Designing a minibinder against a bacterial cold-shock protein

A phenylalanine lies exposed on a strand of our target, with other aromatic rings beside it and charged loops around them. The target is a cold-shock protein from Pseudomonadota, a member of a family known for binding single-stranded nucleic acids.

Here is the target sequence: MATGTIKFFSVDKGFGFIMPSDGSREVFVHVTDLRGESVTAGQKVSYDVSTCEPENPTLLKAVNVKPI

We begin with this helical minibinder of 93 residues: SNEELERLLREILEIIERTRSKREFARAIIDFVNKLVRQAEYLERVLGESGEMYIKVAKALPFMLEANIEKMSLEELVRLHRDIIRDFIEEVQ

In silico complex, binder last:
């Protein structure tokens, strides 16, 4: 489990990015991983990291994203 | 640099417009993403420059492909990725 802040979220495109609290690279989030929550830039969230592209393990996405 | 990334973004935009199947579209996206990851690694390890924008693009395109390839037509995939790519072009200008 990690924490971060929503950098932006595009409702029209269904994705956004999270700025991790530890200063690491921004993490992708898809609308389906918000579990029905509505988020805007600046919202603090908790999340888990997952890879969907095993050939590129530096390409991480956020799953199980929750406001905190 | 952002100038090189902008040029690459305009190149993939042209390529996806010419794809004629989802398989061809997916291959184009994946090949482009692999190129971006390699370029980001070069920038960071060799030149000491930031590869952040390269990696940001390299996340958005294939994850959006993965999320939508089963439910969207080729035309819908191309339109969605065109809009995403155009937004990135504006961001790096």
């Amino acid at each position: 489990m990690a924490t971060g802040t929503i950098k932006f979220f595009s409702v029209d495109k269904g994705f956004g990015f999270i700025m991790p609290s530890d200063g690491s690279r921004e993490v992708f989030v898809h609308v389906t991983d918000l579990r029905g929550e509505s988020v805007t830039a600046g919202q603090k969230v908790s999340y888990d990291v997952s890879t969907c592209e095993p050939e590129n393990p530096t390409l991480l996405k956020a799953v199980n994203v929750k406001p905190i | 640099s952002n100038e090189e990334l902008e040029r690459l973004l305009r190149e993939i935009l042209e390529i996806i417009e010419r794809t004629r199947s989802k398989r061809e579209f997916a291959r184009a996206i994946i090949d482009f993403v692999n190129k971006l990851v390699r370029q980001a690694e070069y920038l960071e390890r060799v030149l000491g420059e930031s590869g952040e924008m390269y990696i940001k693009v390299a996340k958005a395109l294939p994850f959006m492909l993965e999320a939508n390839i089963e439910k969207m037509s080729l035309e819908e995939l191309v339109r969605l990725h065109r809009d995403i790519i155009r937004d990135f072009i504006e961001e790096v200008q």

Every structure here is a model, and computation rather than measurement decides whether an edit helps binding, hurts it or leaves it alone.

At the start, the binder's third helix lies across the target's Phe15, Phe17, Phe28 and His30. Its fourth helix meets target Lys13, while binder Glu44 and Glu52 form salt bridges with target Arg25. Each step edits the best design so far, which we call the baseline, and is compared with it.

Our first step is Phe63→Met/Ile84→Leu. Binder Phe63, on the third helix, nestles among the target's Phe28, Cys52, Leu59, Leu60 and Lys61, while binder Ile84, on the fourth, rests against target Lys13 and Phe15. The pair is predicted to weaken binding greatly and is dropped. The variant cannot be placed reliably on the target. Losing a broad, rigid ring is a plausible cause, but we cannot separate the two edits.

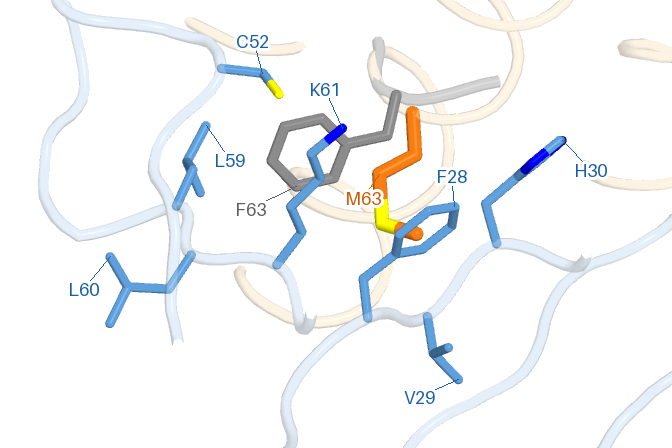
Phe63→Met is overlaid on the earlier pose, with the old side chain gray, the new one orange, and target residues including Phe28, Leu59 and Lys61 blue. Here and below, any dashes link polar atoms that lie close in one sampled model; only those that persist from model to model count as bonds in the text.

Next comes Gly51→Trp, in a binder loop where the glycine only grazes target Arg25. Predicted binding weakens sharply, and no dependable binding position emerges. The bulky indole may not fit here, or the loop may need a backbone shape that glycine adopts easily.

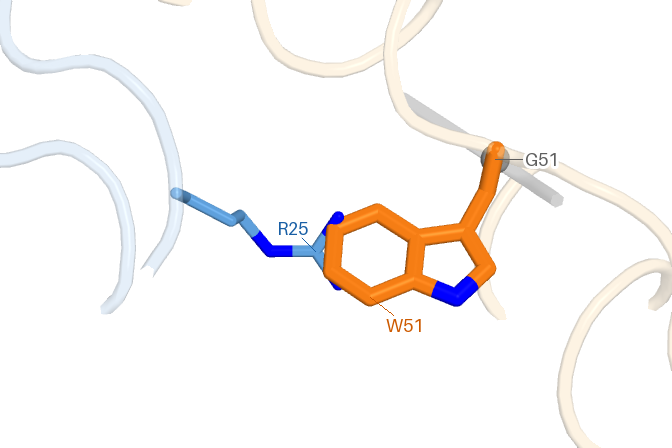
Gly51→Trp is overlaid on the earlier pose beside target Arg25.

Gly51→Ser puts a much smaller side chain at that same spot near target Arg25. This is also predicted to weaken binding, though less severely, and the placement is again uncertain. Since even serine costs something, the loop probably relies on glycine's backbone freedom, with bulk adding a further penalty. The glycine stays.

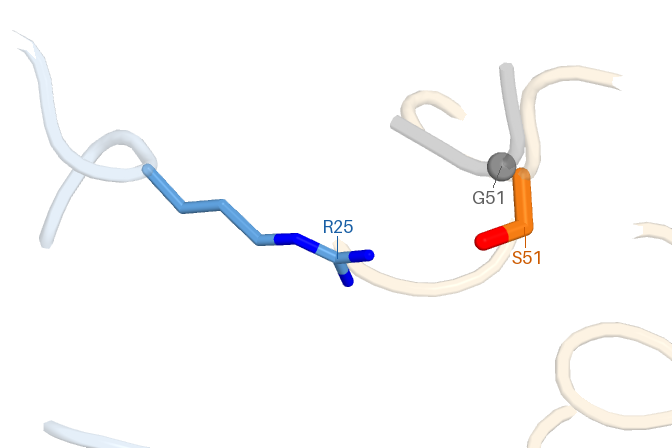
Gly51→Ser is shown with target Arg25.

With Glu66→Asp, we shorten a third-helix side chain that lightly brushes the target's Cys52 and Lys61. The edit is predicted to weaken binding a great deal, so it is discarded. There is no trustworthy arrangement to inspect, and the glutamate's faint contacts do not explain so large an effect.

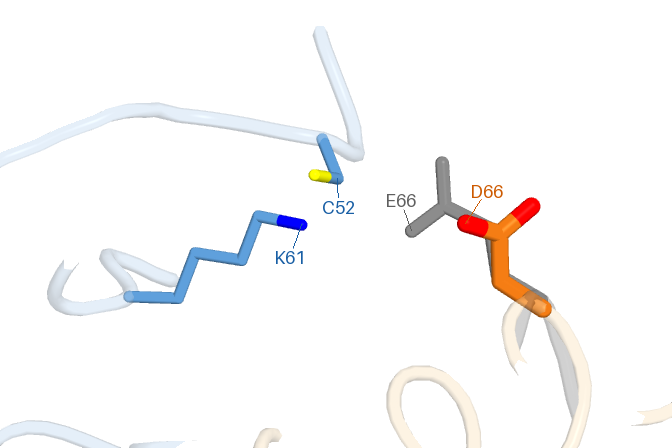
Glu66→Asp is laid onto the earlier pose near target Cys52 and Lys61.

Glu52→Tyr/Glu66→Gln changes that same glutamate along with binder Glu52, a salt-bridge partner of target Arg25. Together they are predicted to weaken binding, and the starting design remains our baseline. The variant's position on the target is unresolved. Removing the charge opposite the arginine could be responsible, although the glutamine may contribute too.

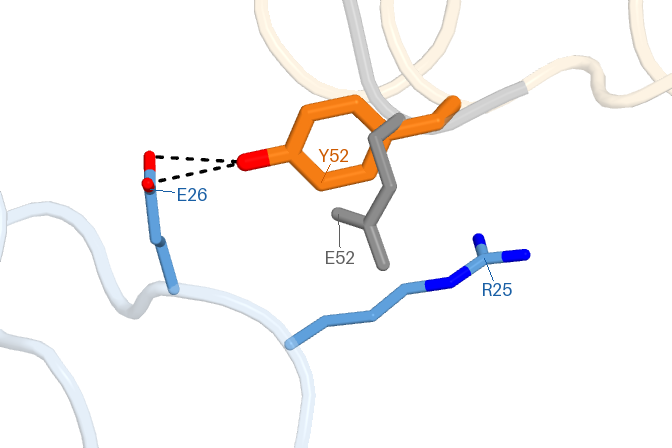
Glu52→Tyr is shown with target Arg25 and Glu26.

Now consider Glu52→Asp/Lys56→Met, both on the third helix. Binder Glu52 pairs with target Arg25, while binder Lys56 lies against target Phe17, forms a salt bridge with target Glu26 and sits near the like charge of target Lys7. This step is predicted to strengthen binding greatly, and it becomes the baseline.

The aspartate keeps the arginine bridge, though it lies close to the negative charge of target Glu26. The methionine touches target Lys7, Phe17 and Glu26. Elsewhere, binder Asn34 and Val37 let go of target Asn56 and Leu59, respectively. A likely reading is that methionine covers the aromatic ring without repelling the target's lysine, but neither edit is tested alone.

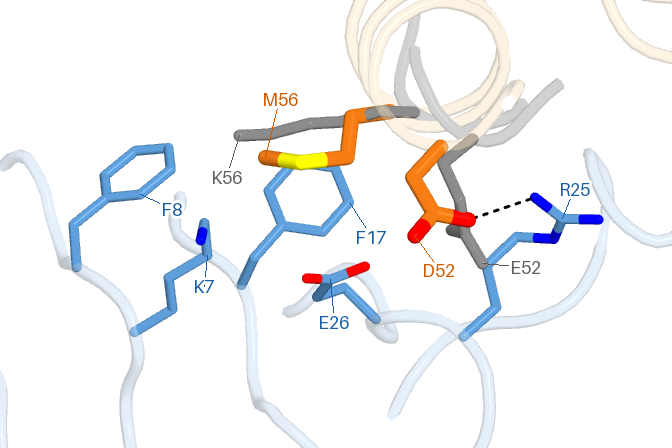
Glu52→Asp/Lys56→Met is shown among target Lys7, Phe17, Arg25 and Glu26.

On this baseline, Asp52→Tyr replaces the acid that pairs with target Arg25 and neighbours target Glu26. Binding is predicted to weaken markedly, so the aspartate stays. The tyrosine hydrogen-bonds to target Lys7 and Glu26 and leans on the latter, but the salt bridge disappears, as does binder Leu80's contact with target Lys13. Both tyrosine variants at this position therefore suggest that the arginine wants a negative partner, and that new hydrogen bonds do not make up for it.

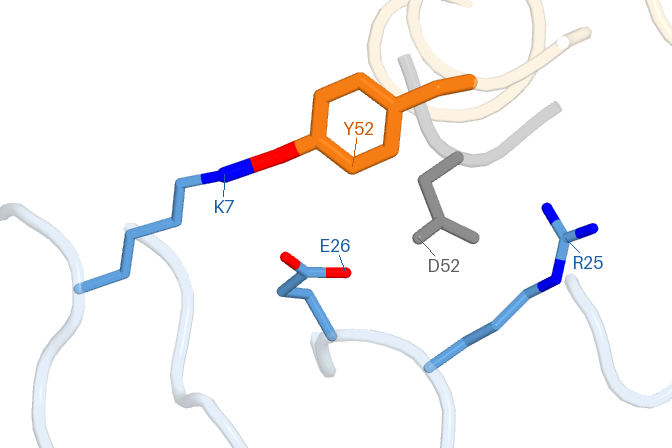
Asp52→Tyr is shown with target Lys7, Arg25 and Glu26.

Further along the third helix we have Lys59→Gln. The lysine touches target Phe17 and hydrogen-bonds to the backbone of target Glu26. The edit is predicted to strengthen binding and is carried forward. Glutamine keeps that bond, adds one to the backbone of target Leu60 and rests on target Leu59. An amide can both donate and accept hydrogen bonds, whereas lysine's amine only donates, which probably explains the better match to exposed backbone.

The surroundings shift as well. Binder Asn34 and Val37 re-engage the target, and binder Asp52 is no longer close to target Glu26. Binder Met56 loses touch with target Lys7, and binder Ala60 with target Phe15.

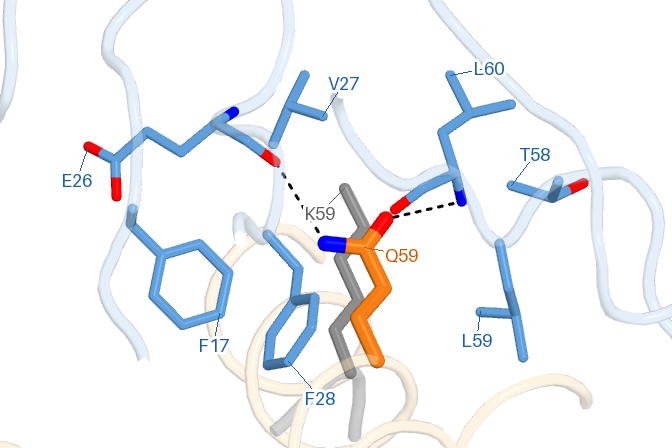
Lys59→Gln is shown with target Phe17, Glu26, Leu59 and Leu60.

Asp83→Glu lengthens a fourth-helix residue that only just reaches target Lys13. Predicted binding is essentially unchanged, and we keep the baseline. The glutamate's contact is equally faint, which suggests a peripheral position where either acid will do.

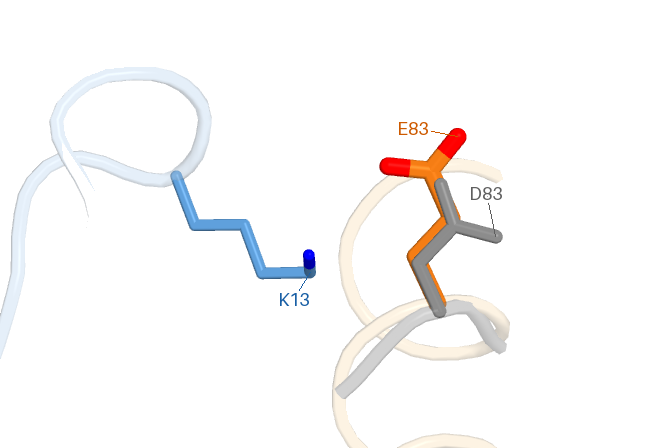
Asp83→Glu is shown beside target Lys13.

Back on the third helix, Ile55→Tyr alters a residue lying against target Arg25, Thr58 and Leu59. Binding is predicted to stay about level, so isoleucine remains. The tyrosine still meets the arginine and leucine but not the threonine, while binder Ala60 regains target Phe15. This spot seems to have room for a ring without rewarding it.

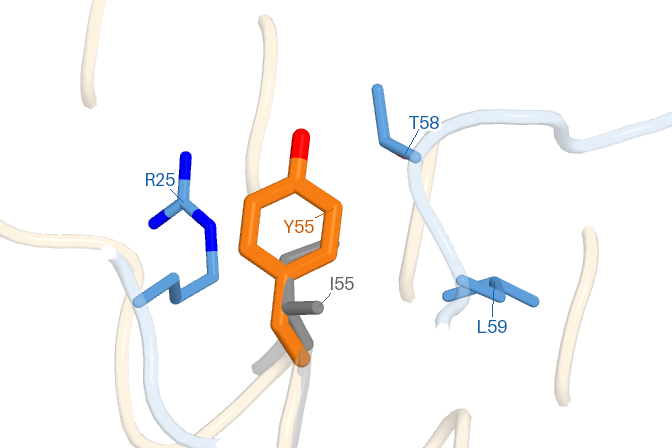
Ile55→Tyr is shown with target Arg25, Thr58 and Leu59.

Ala60→Leu enlarges a binder side chain that sits directly on the target's Phe17 and Phe28. This is predicted to weaken binding severely, and it is set aside. The leucine contacts target Phe15 and Phe28. Binder Gln59 now presses against target Leu60, while binder Phe63 loses target Leu59. The helix probably lies so close to the aromatic surface that extra bulk disturbs the neighbours, even when that bulk is hydrophobic.

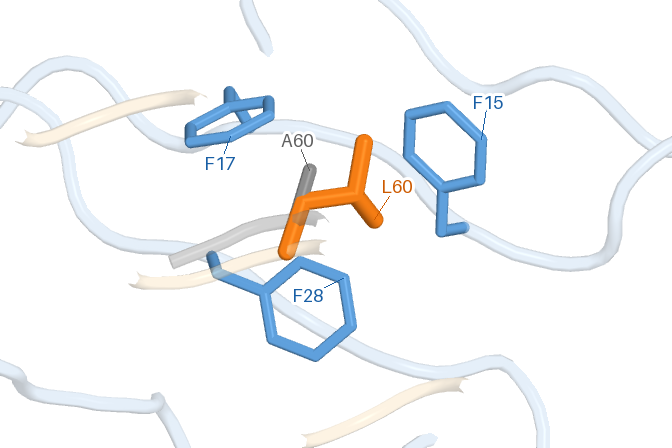
Ala60→Leu is shown against target Phe15, Phe17 and Phe28.

One helical turn along, Met64→Ala trims a side chain that spans target Phe15, Phe28 and His30. The prediction is that binding weakens greatly, so methionine is retained. The alanine makes no lasting contact with the target. Nearby packing rearranges, and binder Gln59 loses its bond to the backbone of target Glu26. The long, flexible methionine apparently fills space among the rings that a methyl group leaves empty.

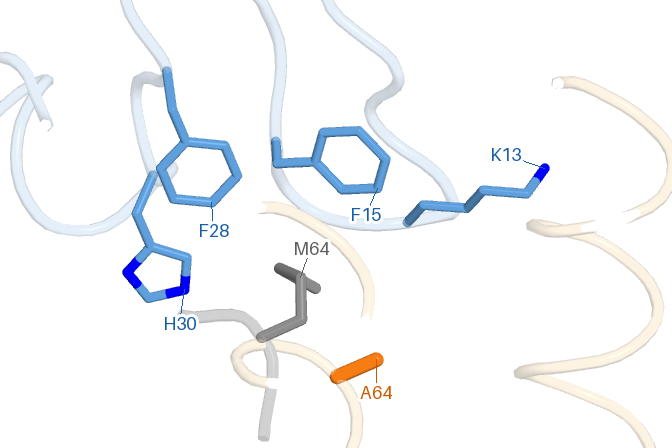
Met64→Ala is shown with target Lys13, Phe15, Phe28 and His30.

Phe88→Met concerns a fourth-helix residue with only a glancing contact to target Phe17. It is predicted to weaken binding and is not kept. The methionine has no consistent partner on the target, but so small a change in contact explains little. Perhaps the ring helps support the binder's own helices.

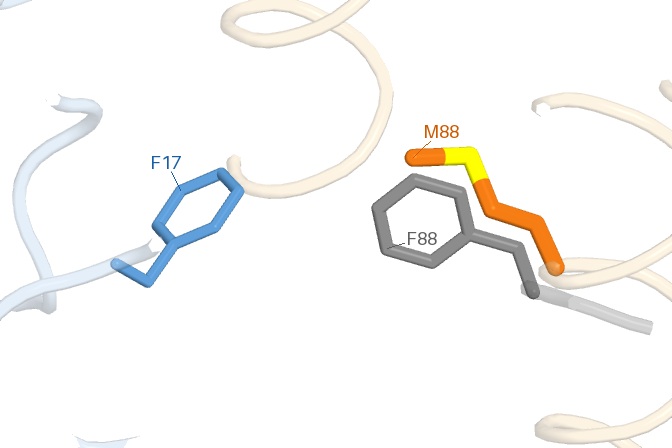
Phe88→Met is shown near target Phe17.

Pro62→Tyr changes a third-helix residue that makes no sustained contact with the target. The edit is predicted to strengthen binding and joins the baseline. The tyrosine hydrogen-bonds to target Glu53 and lies against both that residue and target Leu59. Binder Ala60 trades target Phe28 for Phe15, while binder Val37 and Ile55 lose target Asn56 and Leu59, respectively. The gain probably comes from reaching further onto this target loop, though removing a proline may also steady the helix.

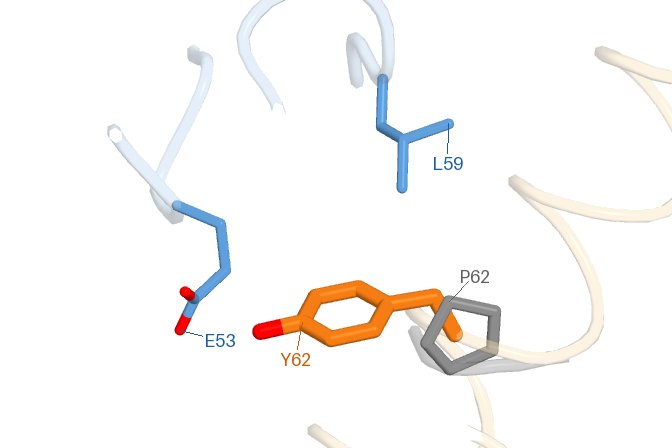
Pro62→Tyr is shown with target Glu53 and Leu59.

In Ala67→Glu/Asp83→Glu, the binder's alanine starts against target His30, and its aspartate at the fringe of target Lys13. The pair is predicted to leave binding much as it is, and the baseline stands. Each glutamate keeps its predecessor's contact. Since Asp83→Glu is also neutral alone, binder position 67 seems to tolerate a longer, charged side chain.

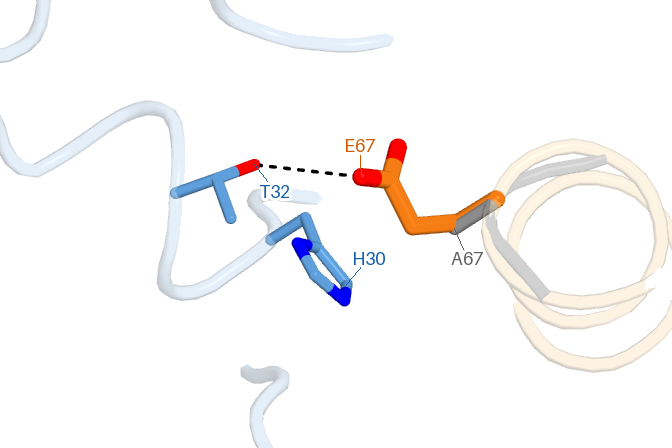
Ala67→Glu is shown with target His30 and Thr32.

Asp87→Ser removes a fourth-helix acid that forms a salt bridge with target Lys13. Predicted binding holds roughly steady, and the edit is not adopted. Serine scarcely reaches the lysine, and binder Ile84 loses its contact there too. This bridge may be worth little because water competes well for charges at the edge of an interface.

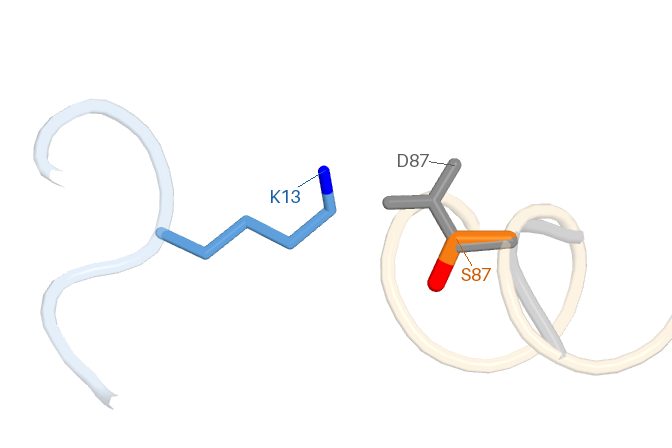
Asp87→Ser is shown beside target Lys13.

The best design overall thus carries Glu52→Asp/Lys56→Met/Lys59→Gln/Pro62→Tyr. It is predicted to bind far more strongly than the starting design, and its interface is modelled with confidence.

Here is its sequence: SNEELERLLREILEIIERTRSKREFARAIIDFVNKLVRQAEYLERVLGESGDMYIMVAQALYFMLEANIEKMSLEELVRLHRDIIRDFIEEVQ

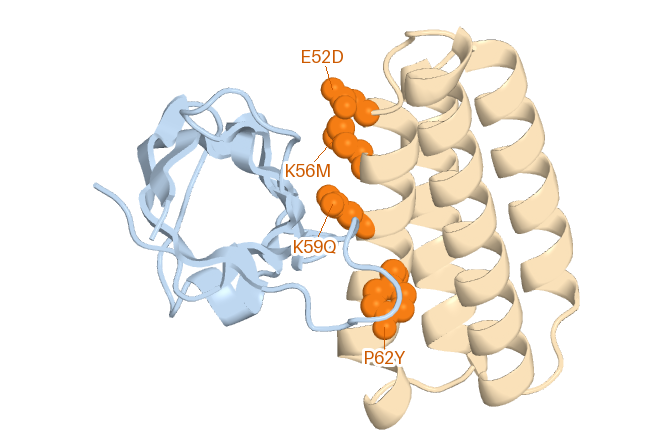
The whole final complex shows the target in pale blue and the binder in pale orange, with side chains that differ from the start as orange spheres.

So what does this target want? The predictions favor a helix fitted closely to its aromatic face, with each side chain sized to its place. On the binder, that means a small Ala60 over target Phe15 and Phe17, and a long Met64 among target Phe15, Phe28 and His30. Binder Met56 on target Phe17 and binder Phe63 on target Phe28 complete the patch, although both positions are tested only in paired edits.

Around that centre, the predictions favor an acid at binder position 52 facing target Arg25, an amide at 59 bonding to the target's backbone, and a tyrosine at 62 reaching target Glu53 and Leu59. Binder positions 55, 67, 83 and 87 tolerate the replacements tried. The things to avoid in the binder are adding bulk at 60, cutting back 64 and giving up the charge at 52. The predictions also favor leaving binder Gly51, Glu66 and Phe88 alone, with Glu66 pairing with target Lys61 in the final model. A residue that hardly meets the target can still be costly to change.